Student: What is the starting design, and how does it sit on its target?

The target, a TfoX N-terminal domain-containing protein from Rhodospirillales: MAVSKDYLDWLCERLEPLGPITPRRMFSGAGLFIDGAMFGIVLNDTLYWKSDALTAAQFDAADCAPFSYQKKTGTTIVAALRKCPDEAFDEDDLLLDWARLGLEAGRRAALKKAARKARTKKPSAKASRAKKVKTKP

The starting design, an 88-residue minibinder: SKSGLTEEEAEAIIFRLLDEIAEAFAKVYVAADPDDMKEKLREYMKKMKAYIDFLEENGLTEKYPSYRIMLNMYRKYQAEQAAEEAAQ

Predicted complex (target, then binder):
């Protein structure tokens, strides 16, 4: 079932203090982006936050289930996505606290990918611009 | 079947292809940025195409209702890609 535009508009309004959010609808879900970093998704009527090793303990402490899907061999866990706890929707500040954890993880993922991309760029571009000896990390 | 596969052999391949689709789908939603998401979406559609092709080659399109759904999704994706290129 596709996520409704009204739900996304409502959610993005409540999350506005984080910064300018760009929702991207695709198939049965939507991704939430700030400055090109994905920090959350809505999938199967459920809001999930991005997570990584640095935020996992906080999500674990609140029993935020990871996204999972079925394979023939059993359930596969996607630890990078953690369900938003139901009580977070009771207050805007609480919702924002959880969303900020997602944004921290999302920004780290985007920076990690950008750093890998910069390392694998062609040496010929570096050679043709010899005056630029070092690139930013 | 037309490929000489037993019904059991064809079913095993289908489950593997569906697992691969599910894996590729999950990766779209853990993409780091919009370019990464585009790449993951391309991979998801490749896996979907493999499933579509397998069902067509083996005369199984009526047995698996997901065929029509995935074919429609794949065609919509192709039309969107063609429209993006034409707008250059």
């Amino acid at each position: 079932m596709a996520v409704s535009k009204d739900y996304l508009d409502w959610l993005c309004e409540r999350l506005e203090p984080l910064g300018p959010i760009t929702p991207r609808r695709m198939f049965s879900g939507a991704g939430l982006f700030i400055d090109g970093a994905m920090f959350g998704i809505v999938l199967n009527d459920t809001l999930y936050w991005k997570s990584d090793a640095l935020t996992a303990a906080q999500f674990d402490a609140a029993d935020c289930a990871p996204f999972s899907y079925q394979k023939k061999t059993g359930t596969t866990i996607v630890a990078a996505l953690r369900k938003c706890p139901d009580e977070a929707f009771d207050e805007d500040d609480l919702l924002l606290d959880w969303a900020r954890l997602g944004l921290e993880a999302g920004r780290r993922a985007a920076l990690k990918k950008a750093a890998r991309k910069a390392r694998t760029k062609k040496p010929s571009a570096k050679a043709s611009r010899a005056k630029k000896v070092k690139t930013k990390p | 079947s037309k490929s000489g596969l037993t019904e059991e052999e064809a079913e095993a391949i289908i489950f593997r292809l569906l697992d691969e689709i599910a894996e590729a789908f999950a990766k779209v939603y853990v993409a780091a940025d919009p370019d990464d998401m585009k790449e993951k979406l391309r991979e998801y559609m490749k896996k979907m195409k493999a499933y579509i092709d397998f069902l067509e080659e083996n005369g199984l399109t009526e047995k698996y209702p997901s065929y029509r759904i995935m074919l429609n999704m794949y065609r919509k994706y192709q039309a969107e890609q063609a429209a993006e290129e034409a707008a250059q």

Tutor: The binder's first helix runs past the target's Lys72, Lys71 and Tyr69 toward Leu43, Ile41 and Leu81. The loop after it hydrogen-bonds to the target's Lys50 and Met38. The second helix meets the target's Met26, Phe27, Phe33 and Lys113, and the third also reaches Phe27. All the structures and binding outcomes here are computed, and none is measured.

Student: In the first candidate, the binder mutation is Glu23Ile. Glu23 lies on the first helix, against the target's Lys71, and forms a salt bridge with it. What happens?

Tutor: The modelled interface deteriorates, and no reliable pose emerges. Isoleucine cannot pair with a charged lysine, so the missing salt bridge is the likely cost. The starting sequence remains our working design.

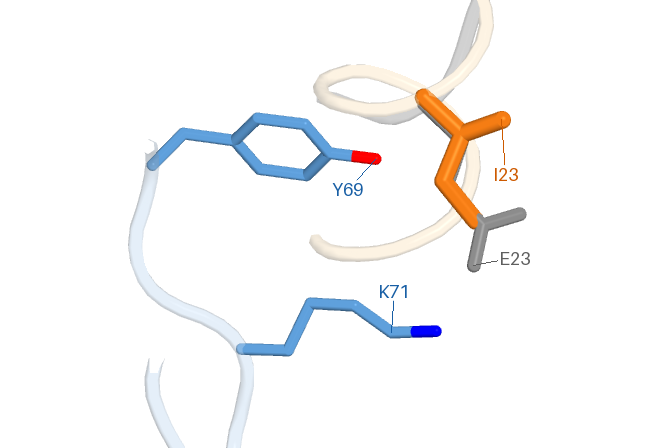
Glu23Ile overlaid on the earlier pose near Tyr69 and Lys71, with the old side chain gray, the new one orange and target residues blue. Only one of the repeated predictions is pictured each time, with dashes for its possible hydrogen bonds; only those that persist from model to model count as bonds in the text.

Student: What about Asp33Thr? This loop aspartate only grazes the target's Phe33, Gly36 and Lys113.

Tutor: That is expected to help, and it joins the working design. Thr33 rests against the target's Ala110, whose small nonpolar surface probably suits threonine's methyl group better than a carboxylate.

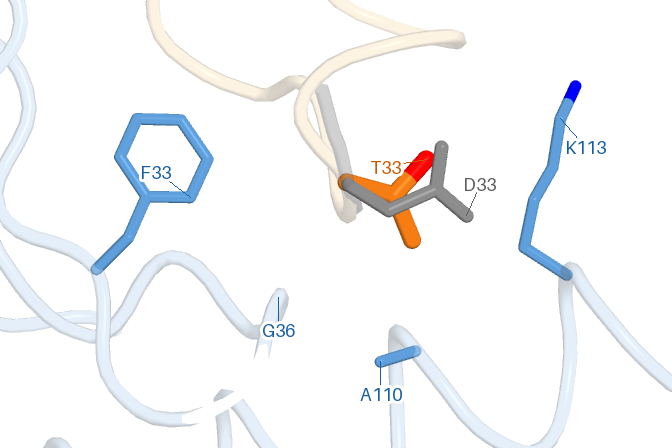
Asp33Thr with the target's Phe33, Gly36, Ala110 and Lys113.

Student: And Ala32Ile + Met37Asn? Ala32, in the loop, touches the target's Ala109 and makes a backbone-to-backbone hydrogen bond with its Met38. Met37, on the second helix, contacts the target's Arg24, Met26 and Phe33.

Tutor: The modelled interface deteriorates sharply, leaving the binder's placement uncertain, so the pair is dropped. Isoleucine may crowd the loop, or asparagine may cover the nonpolar patch poorly. This candidate cannot separate the two.

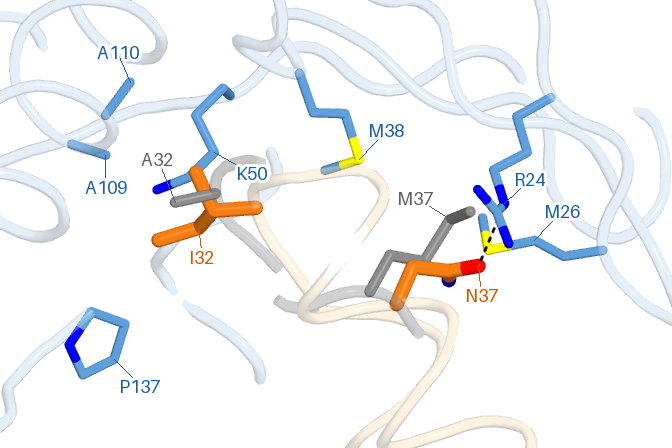
Ala32Ile + Met37Asn with target residues including Arg24, Met26, Met38 and Ala109.

Student: Next is Tyr29His, on the first helix. The tyrosine lies against the target's Met26, Gly29, Ile41 and Leu43, and hydrogen-bonds to the Met26 backbone.

Tutor: It is expected to hurt, and Tyr29 stays. Histidine keeps the target's Met26, Ile41 and Leu43 and hydrogen-bonds to Ser28, but loses Gly29 and the backbone bond. The binder's Phe25 also comes off the target's Leu43. The smaller, more polar ring seems to fill this site less well in this design.

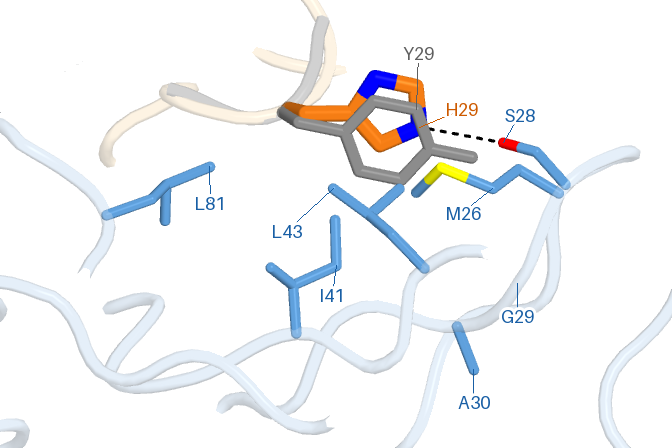
Tyr29His with target residues including Met26, Ser28, Gly29, Ile41 and Leu43.

Student: How does Ala31Ile fare? This loop alanine hydrogen-bonds through its backbone to the target's Lys50.

Tutor: The modelled interface deteriorates badly, with no dependable pose, and we keep alanine. The contacts alone don't explain this, since isoleucine has the same backbone atoms. Its branched side chain may disfavor the loop's shape.

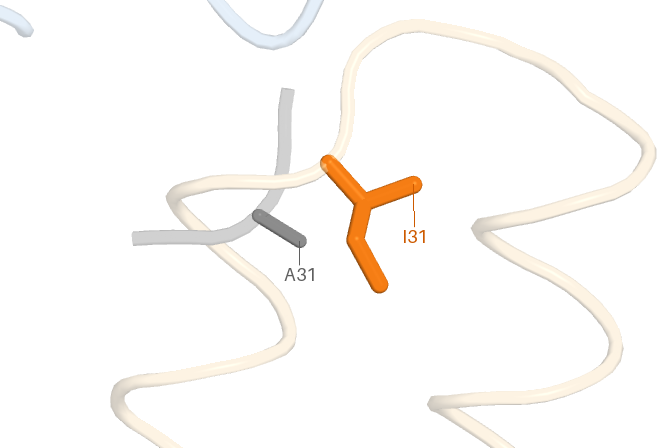
Ala31Ile, with no target residue near enough to be drawn.

Student: Then Val30Gly, at the end of the first helix, where valine touches the target's Leu81?

Tutor: Expect it to hurt, so valine remains. Gly30 loses that contact and only brushes the target's Lys50. Removing the side chain probably costs hydrophobic packing, and glycine may also loosen the helix.

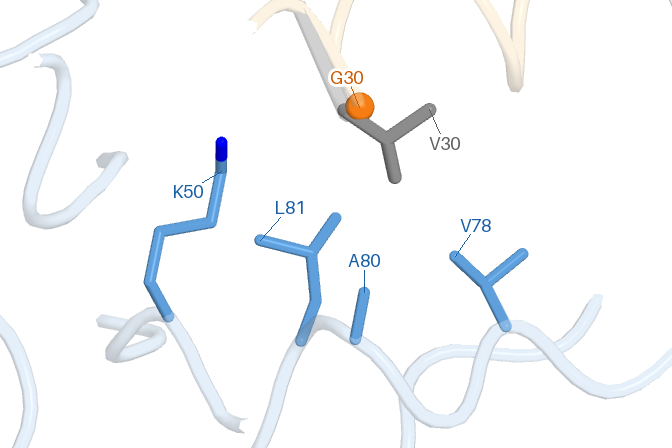
Val30Gly with the target's Lys50, Val78, Ala80 and Leu81.

Student: What does Glu23Asp do? Glu23 still has its packing and salt bridge with the target's Lys71.

Tutor: The modelled interface improves, and Asp23 enters the working design. It retains both interactions and adds a hydrogen bond to the target's Tyr69, while the binder's Ala22 gains contact with Lys71. Taken with the isoleucine result, this suggests the site favors a negative charge, which the shorter side chain places better.

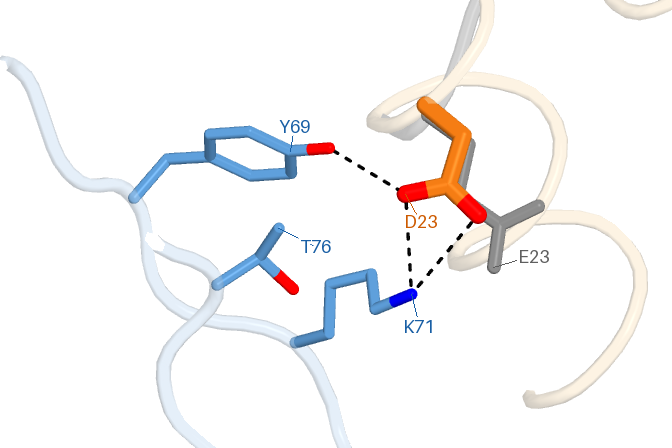
Glu23Asp with the target's Tyr69, Lys71 and Thr76.

Student: Suppose Tyr29His is made on this design. Tyr29 contacts the same target residues, but now hydrogen-bonds to the backbone of the target's Gly29.

Tutor: Again it is expected to hurt, and is set aside. Histidine trades the target's Gly29 for a hydrogen bond to Ser28, keeping the other packing. The binder's Asp19 and Ala22 lose packing against the target's Lys72 and Lys71 respectively, so the swap may shift the helix.

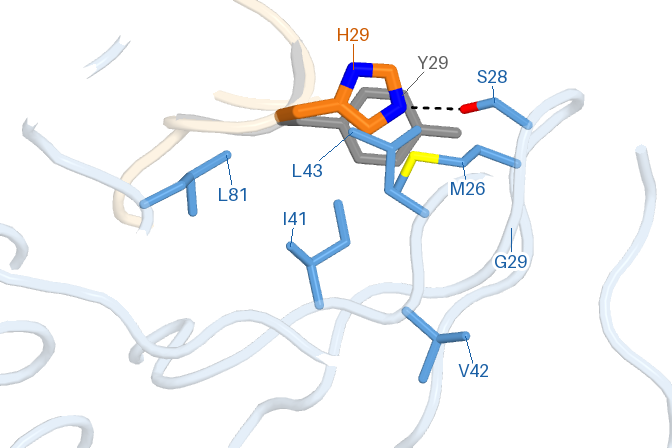
Tyr29His with target residues including Met26, Ser28, Gly29, Ile41 and Leu43.

Student: What about Ala22Leu? That first-helix alanine touches the target's Tyr69 and Lys71.

Tutor: The prediction hardly moves, and Ala22 stays. Leucine meets the same residues, so there appears to be room for it but little extra to gain.

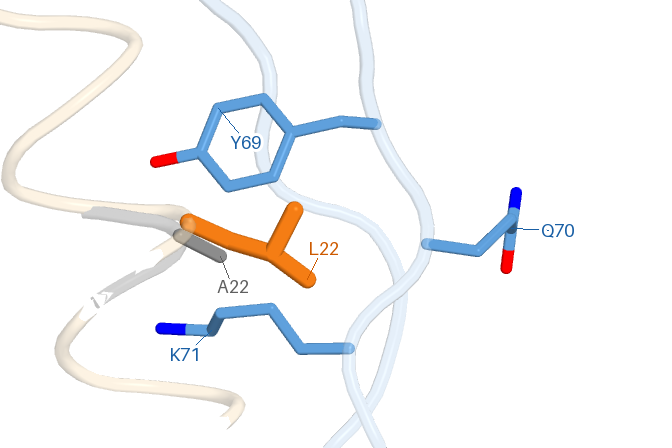
Ala22Leu with the target's Tyr69, Gln70 and Lys71.

Student: And Ala22Ser + Lys40Ala? Ala22 has those same partners, while Lys40, on the second helix, sits near the like charge of the target's Lys113.

Tutor: Together they are expected to hurt, and neither is kept. Ser22 holds the target's Tyr69 but loses Lys71, and Ala40 makes no lasting contact. A polar residue at 22 may cost more than relieving the repulsion gains, though neither mutation appears alone.

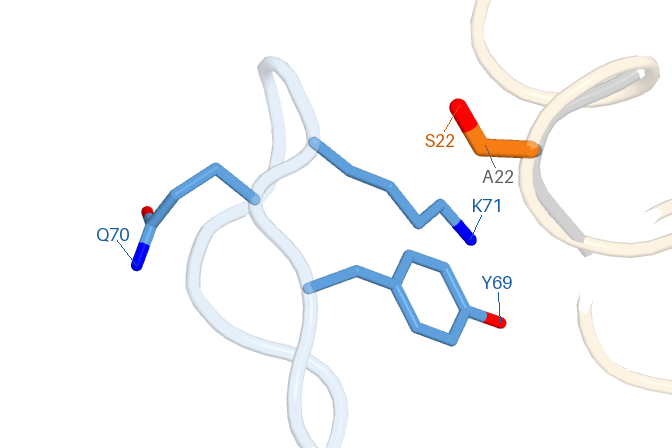
The Ala22Ser mutation with the target's Tyr69, Gln70 and Lys71.

Student: Now Phe25Ala + Met73Glu. Phe25, on the first helix, lies against the target's Leu43, and Met73, on the third, against its Phe27.

Tutor: With this pair the modelled interface improves, and it becomes part of the working design. Ala25 has no consistent target contact, while Glu73 still meets Phe27. The binder's Tyr29 gains the target's Phe67 and loses Gly29. The binder's Ala22 and Met45 release the target's Lys71 and Phe27 respectively. Removing a bulky ring may let the helix settle differently, but this candidate alone cannot assign credit.

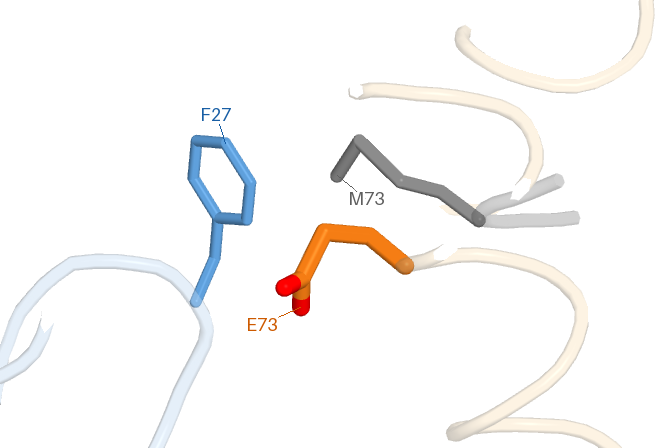
The Met73Glu mutation with the target's Phe27.

Student: What if Glu73Arg reverses the charge of that glutamate, which rests on the target's Phe27?

Tutor: The modelled interface is about as good as before, so Glu73 remains. Arginine also lies on Phe27, the binder's Met45 regains that ring, and its Tyr29 touches and hydrogen-bonds to the target's Ser28. Charge seems unimportant here, perhaps because either side chain can lay its carbon stretch against the ring.

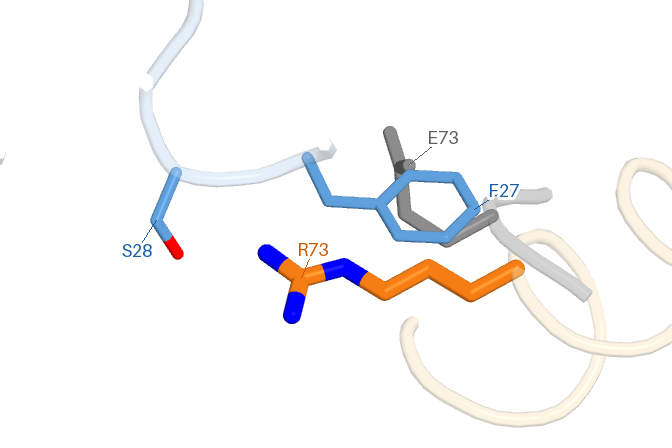
Glu73Arg with the target's Phe27 and Ser28.

Student: Consider Asp36Trp + Ile69Thr. Asp36, on the second helix, packs against the target's Lys113 and forms a salt bridge with it. Ile69, on the third, has no regular target contact.

Tutor: They are expected to hurt severely, and are discarded. No trustworthy pose is found. Tryptophan removes the charge pairing and adds bulk, while threonine could disturb the binder's own packing. Either might be responsible.

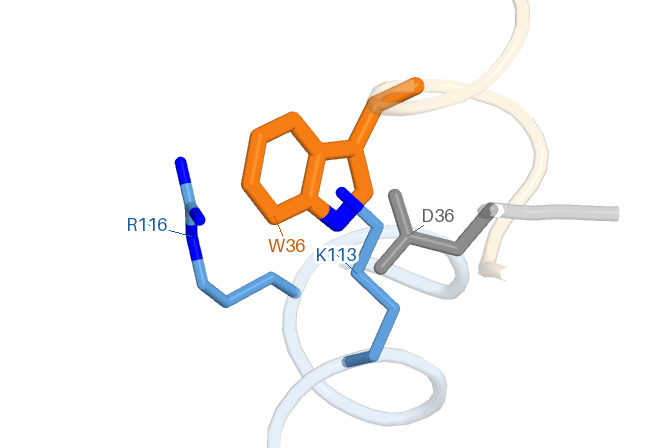
The Asp36Trp mutation overlaid on the earlier pose, with the target's Lys113 and Arg116.

Student: And Glu73Met, restoring the original residue where glutamate touches the target's Phe27?

Tutor: No real change is predicted, and the working design keeps Glu73. Met73 contacts Phe27, joined by the binder's Met45 and Lys76. Since undoing this mutation costs little, the earlier pair's gain probably comes mainly from Phe25Ala.

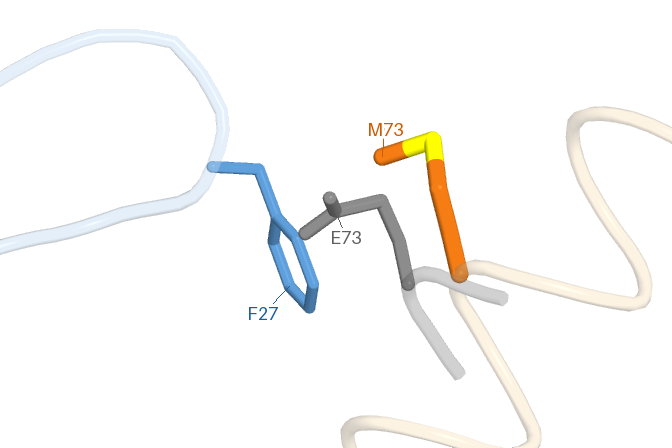
Glu73Met with the target's Phe27.

Student: How about Met37Glu? The methionine now covers the target's Met26 and Phe33.

Tutor: The modelled interface holds roughly level, and Met37 stays. Glutamate gives up that packing for a salt bridge to the target's Arg24, plausibly an even exchange. The binder's Tyr29 gains a hydrogen bond to the target's Ser28, and the backbone bond to the target's Lys50 passes from Ala31 to Val30.

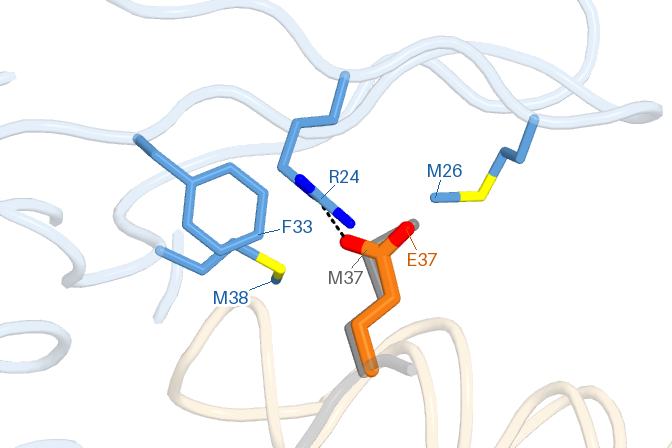
Met37Glu with the target's Arg24, Met26, Phe33 and Met38.

Student: What does Val30Leu do to the spot where valine meets the target's Leu81?

Tutor: It is predicted to be about neutral, so it isn't adopted. Leucine reaches the target's Val78 and Ala80 as well as Leu81. The binder's Asp19 gains a hydrogen bond to the target's Thr73 backbone, and its Leu41 touches Phe27. These additions bring no clear benefit, suggesting valine already supplies enough packing.

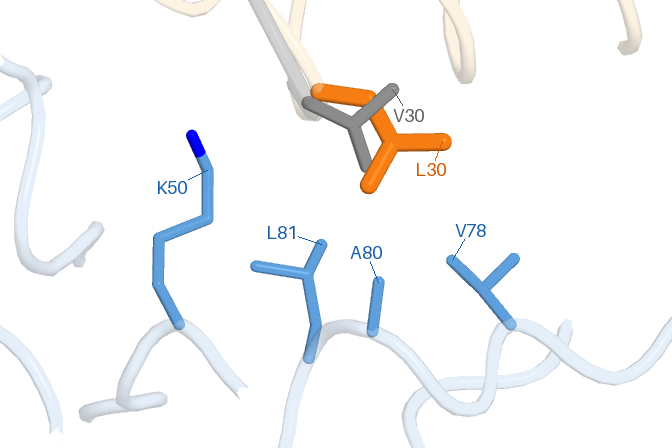
Val30Leu with the target's Lys50, Val78, Ala80 and Leu81.

Student: And Tyr29His on the present design, where the tyrosine contacts the target's Met26, Ile41, Leu43 and Phe67?

Tutor: This time the modelled interface is essentially unchanged, and Tyr29 is retained. Histidine exchanges the target's Met26 for Phe27, keeps the rest and hydrogen-bonds to Ser28. The binder's Ala25, Val28 and Leu41 also meet Phe27. The room left by Phe25Ala may permit this compensation, which would explain why the same mutation fares differently here.

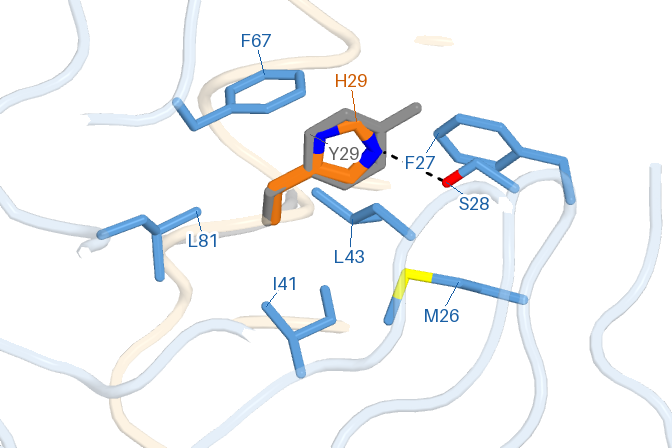
Tyr29His with target residues including Met26, Phe27, Ser28, Ile41, Leu43 and Phe67.

Student: What about Asp36Asn + Glu73Ser? Asp36 has its salt bridge to the target's Lys113, and Glu73 its contact with the target's Phe27.

Tutor: The modelled interface deteriorates greatly, with no convincing pose, and the pair is rejected. Asparagine keeps aspartate's size but lacks its charge, and serine may be too short to reach the ring. Both candidates that replace Asp36 fare badly, which points toward the salt bridge, but each carries a second mutation.

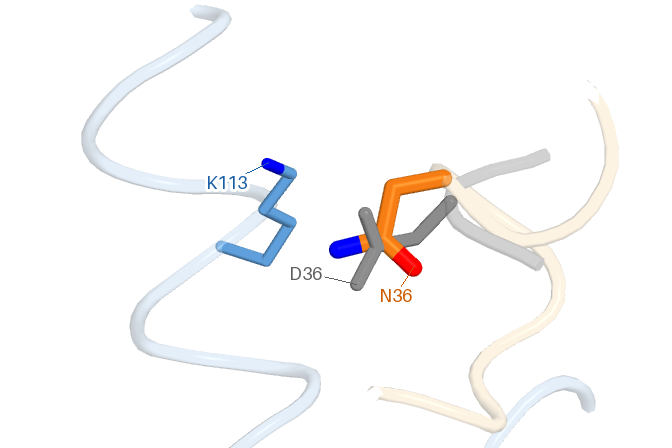
The Asp36Asn mutation overlaid on the earlier pose, with the target's Lys113.

Student: Which design comes out best overall?

Tutor: The one carrying Glu23Asp + Phe25Ala + Asp33Thr + Met73Glu. Its interface is confidently predicted and is modelled as far better than the start.

Its sequence: SKSGLTEEEAEAIIFRLLDEIADAAAKVYVAATPDDMKEKLREYMKKMKAYIDFLEENGLTEKYPSYRIMLNEYRKYQAEQAAEEAAQ

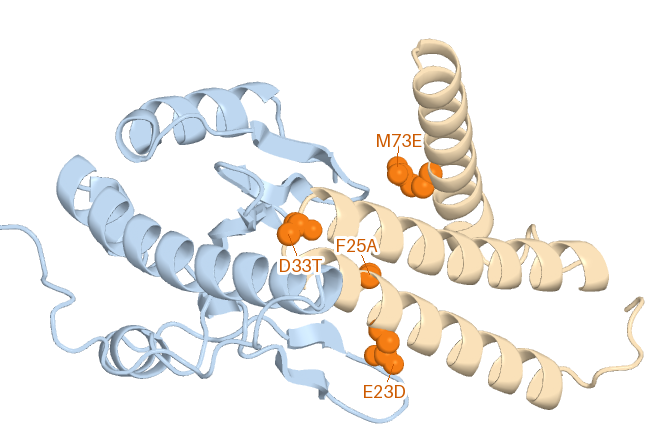
The final complex, with the target pale blue, the binder pale orange and the side chains that differ from the start as orange spheres.

Student: So what does this target want from a binder?

Tutor: The predictions favor acidic residues facing its lysines: aspartate at binder position 23 for Lys71 and Tyr69, and probably at 36 for Lys113. Between those sites, they favor tyrosine at 29 against the target's Met26, Ile41, Leu43 and Phe67, with histidine matching it only in the later design. A small residue at 25 appears preferable, and valine or leucine at 30 covers the target's Leu81.

In the binder's loop, they favor keeping alanine at 31 and, less certainly, at 32, where the backbone bonds to the target's Lys50 and Met38. Threonine at 33 suits the target's Ala110. Other binder positions are more tolerant: 22 accepts alanine or leucine, 37 methionine or glutamate, and 73 methionine, glutamate or arginine against the target's Phe27.

The predictions argue against isoleucine at 23 or 31 and glycine at 30, and suggest caution about removing the charge at 36.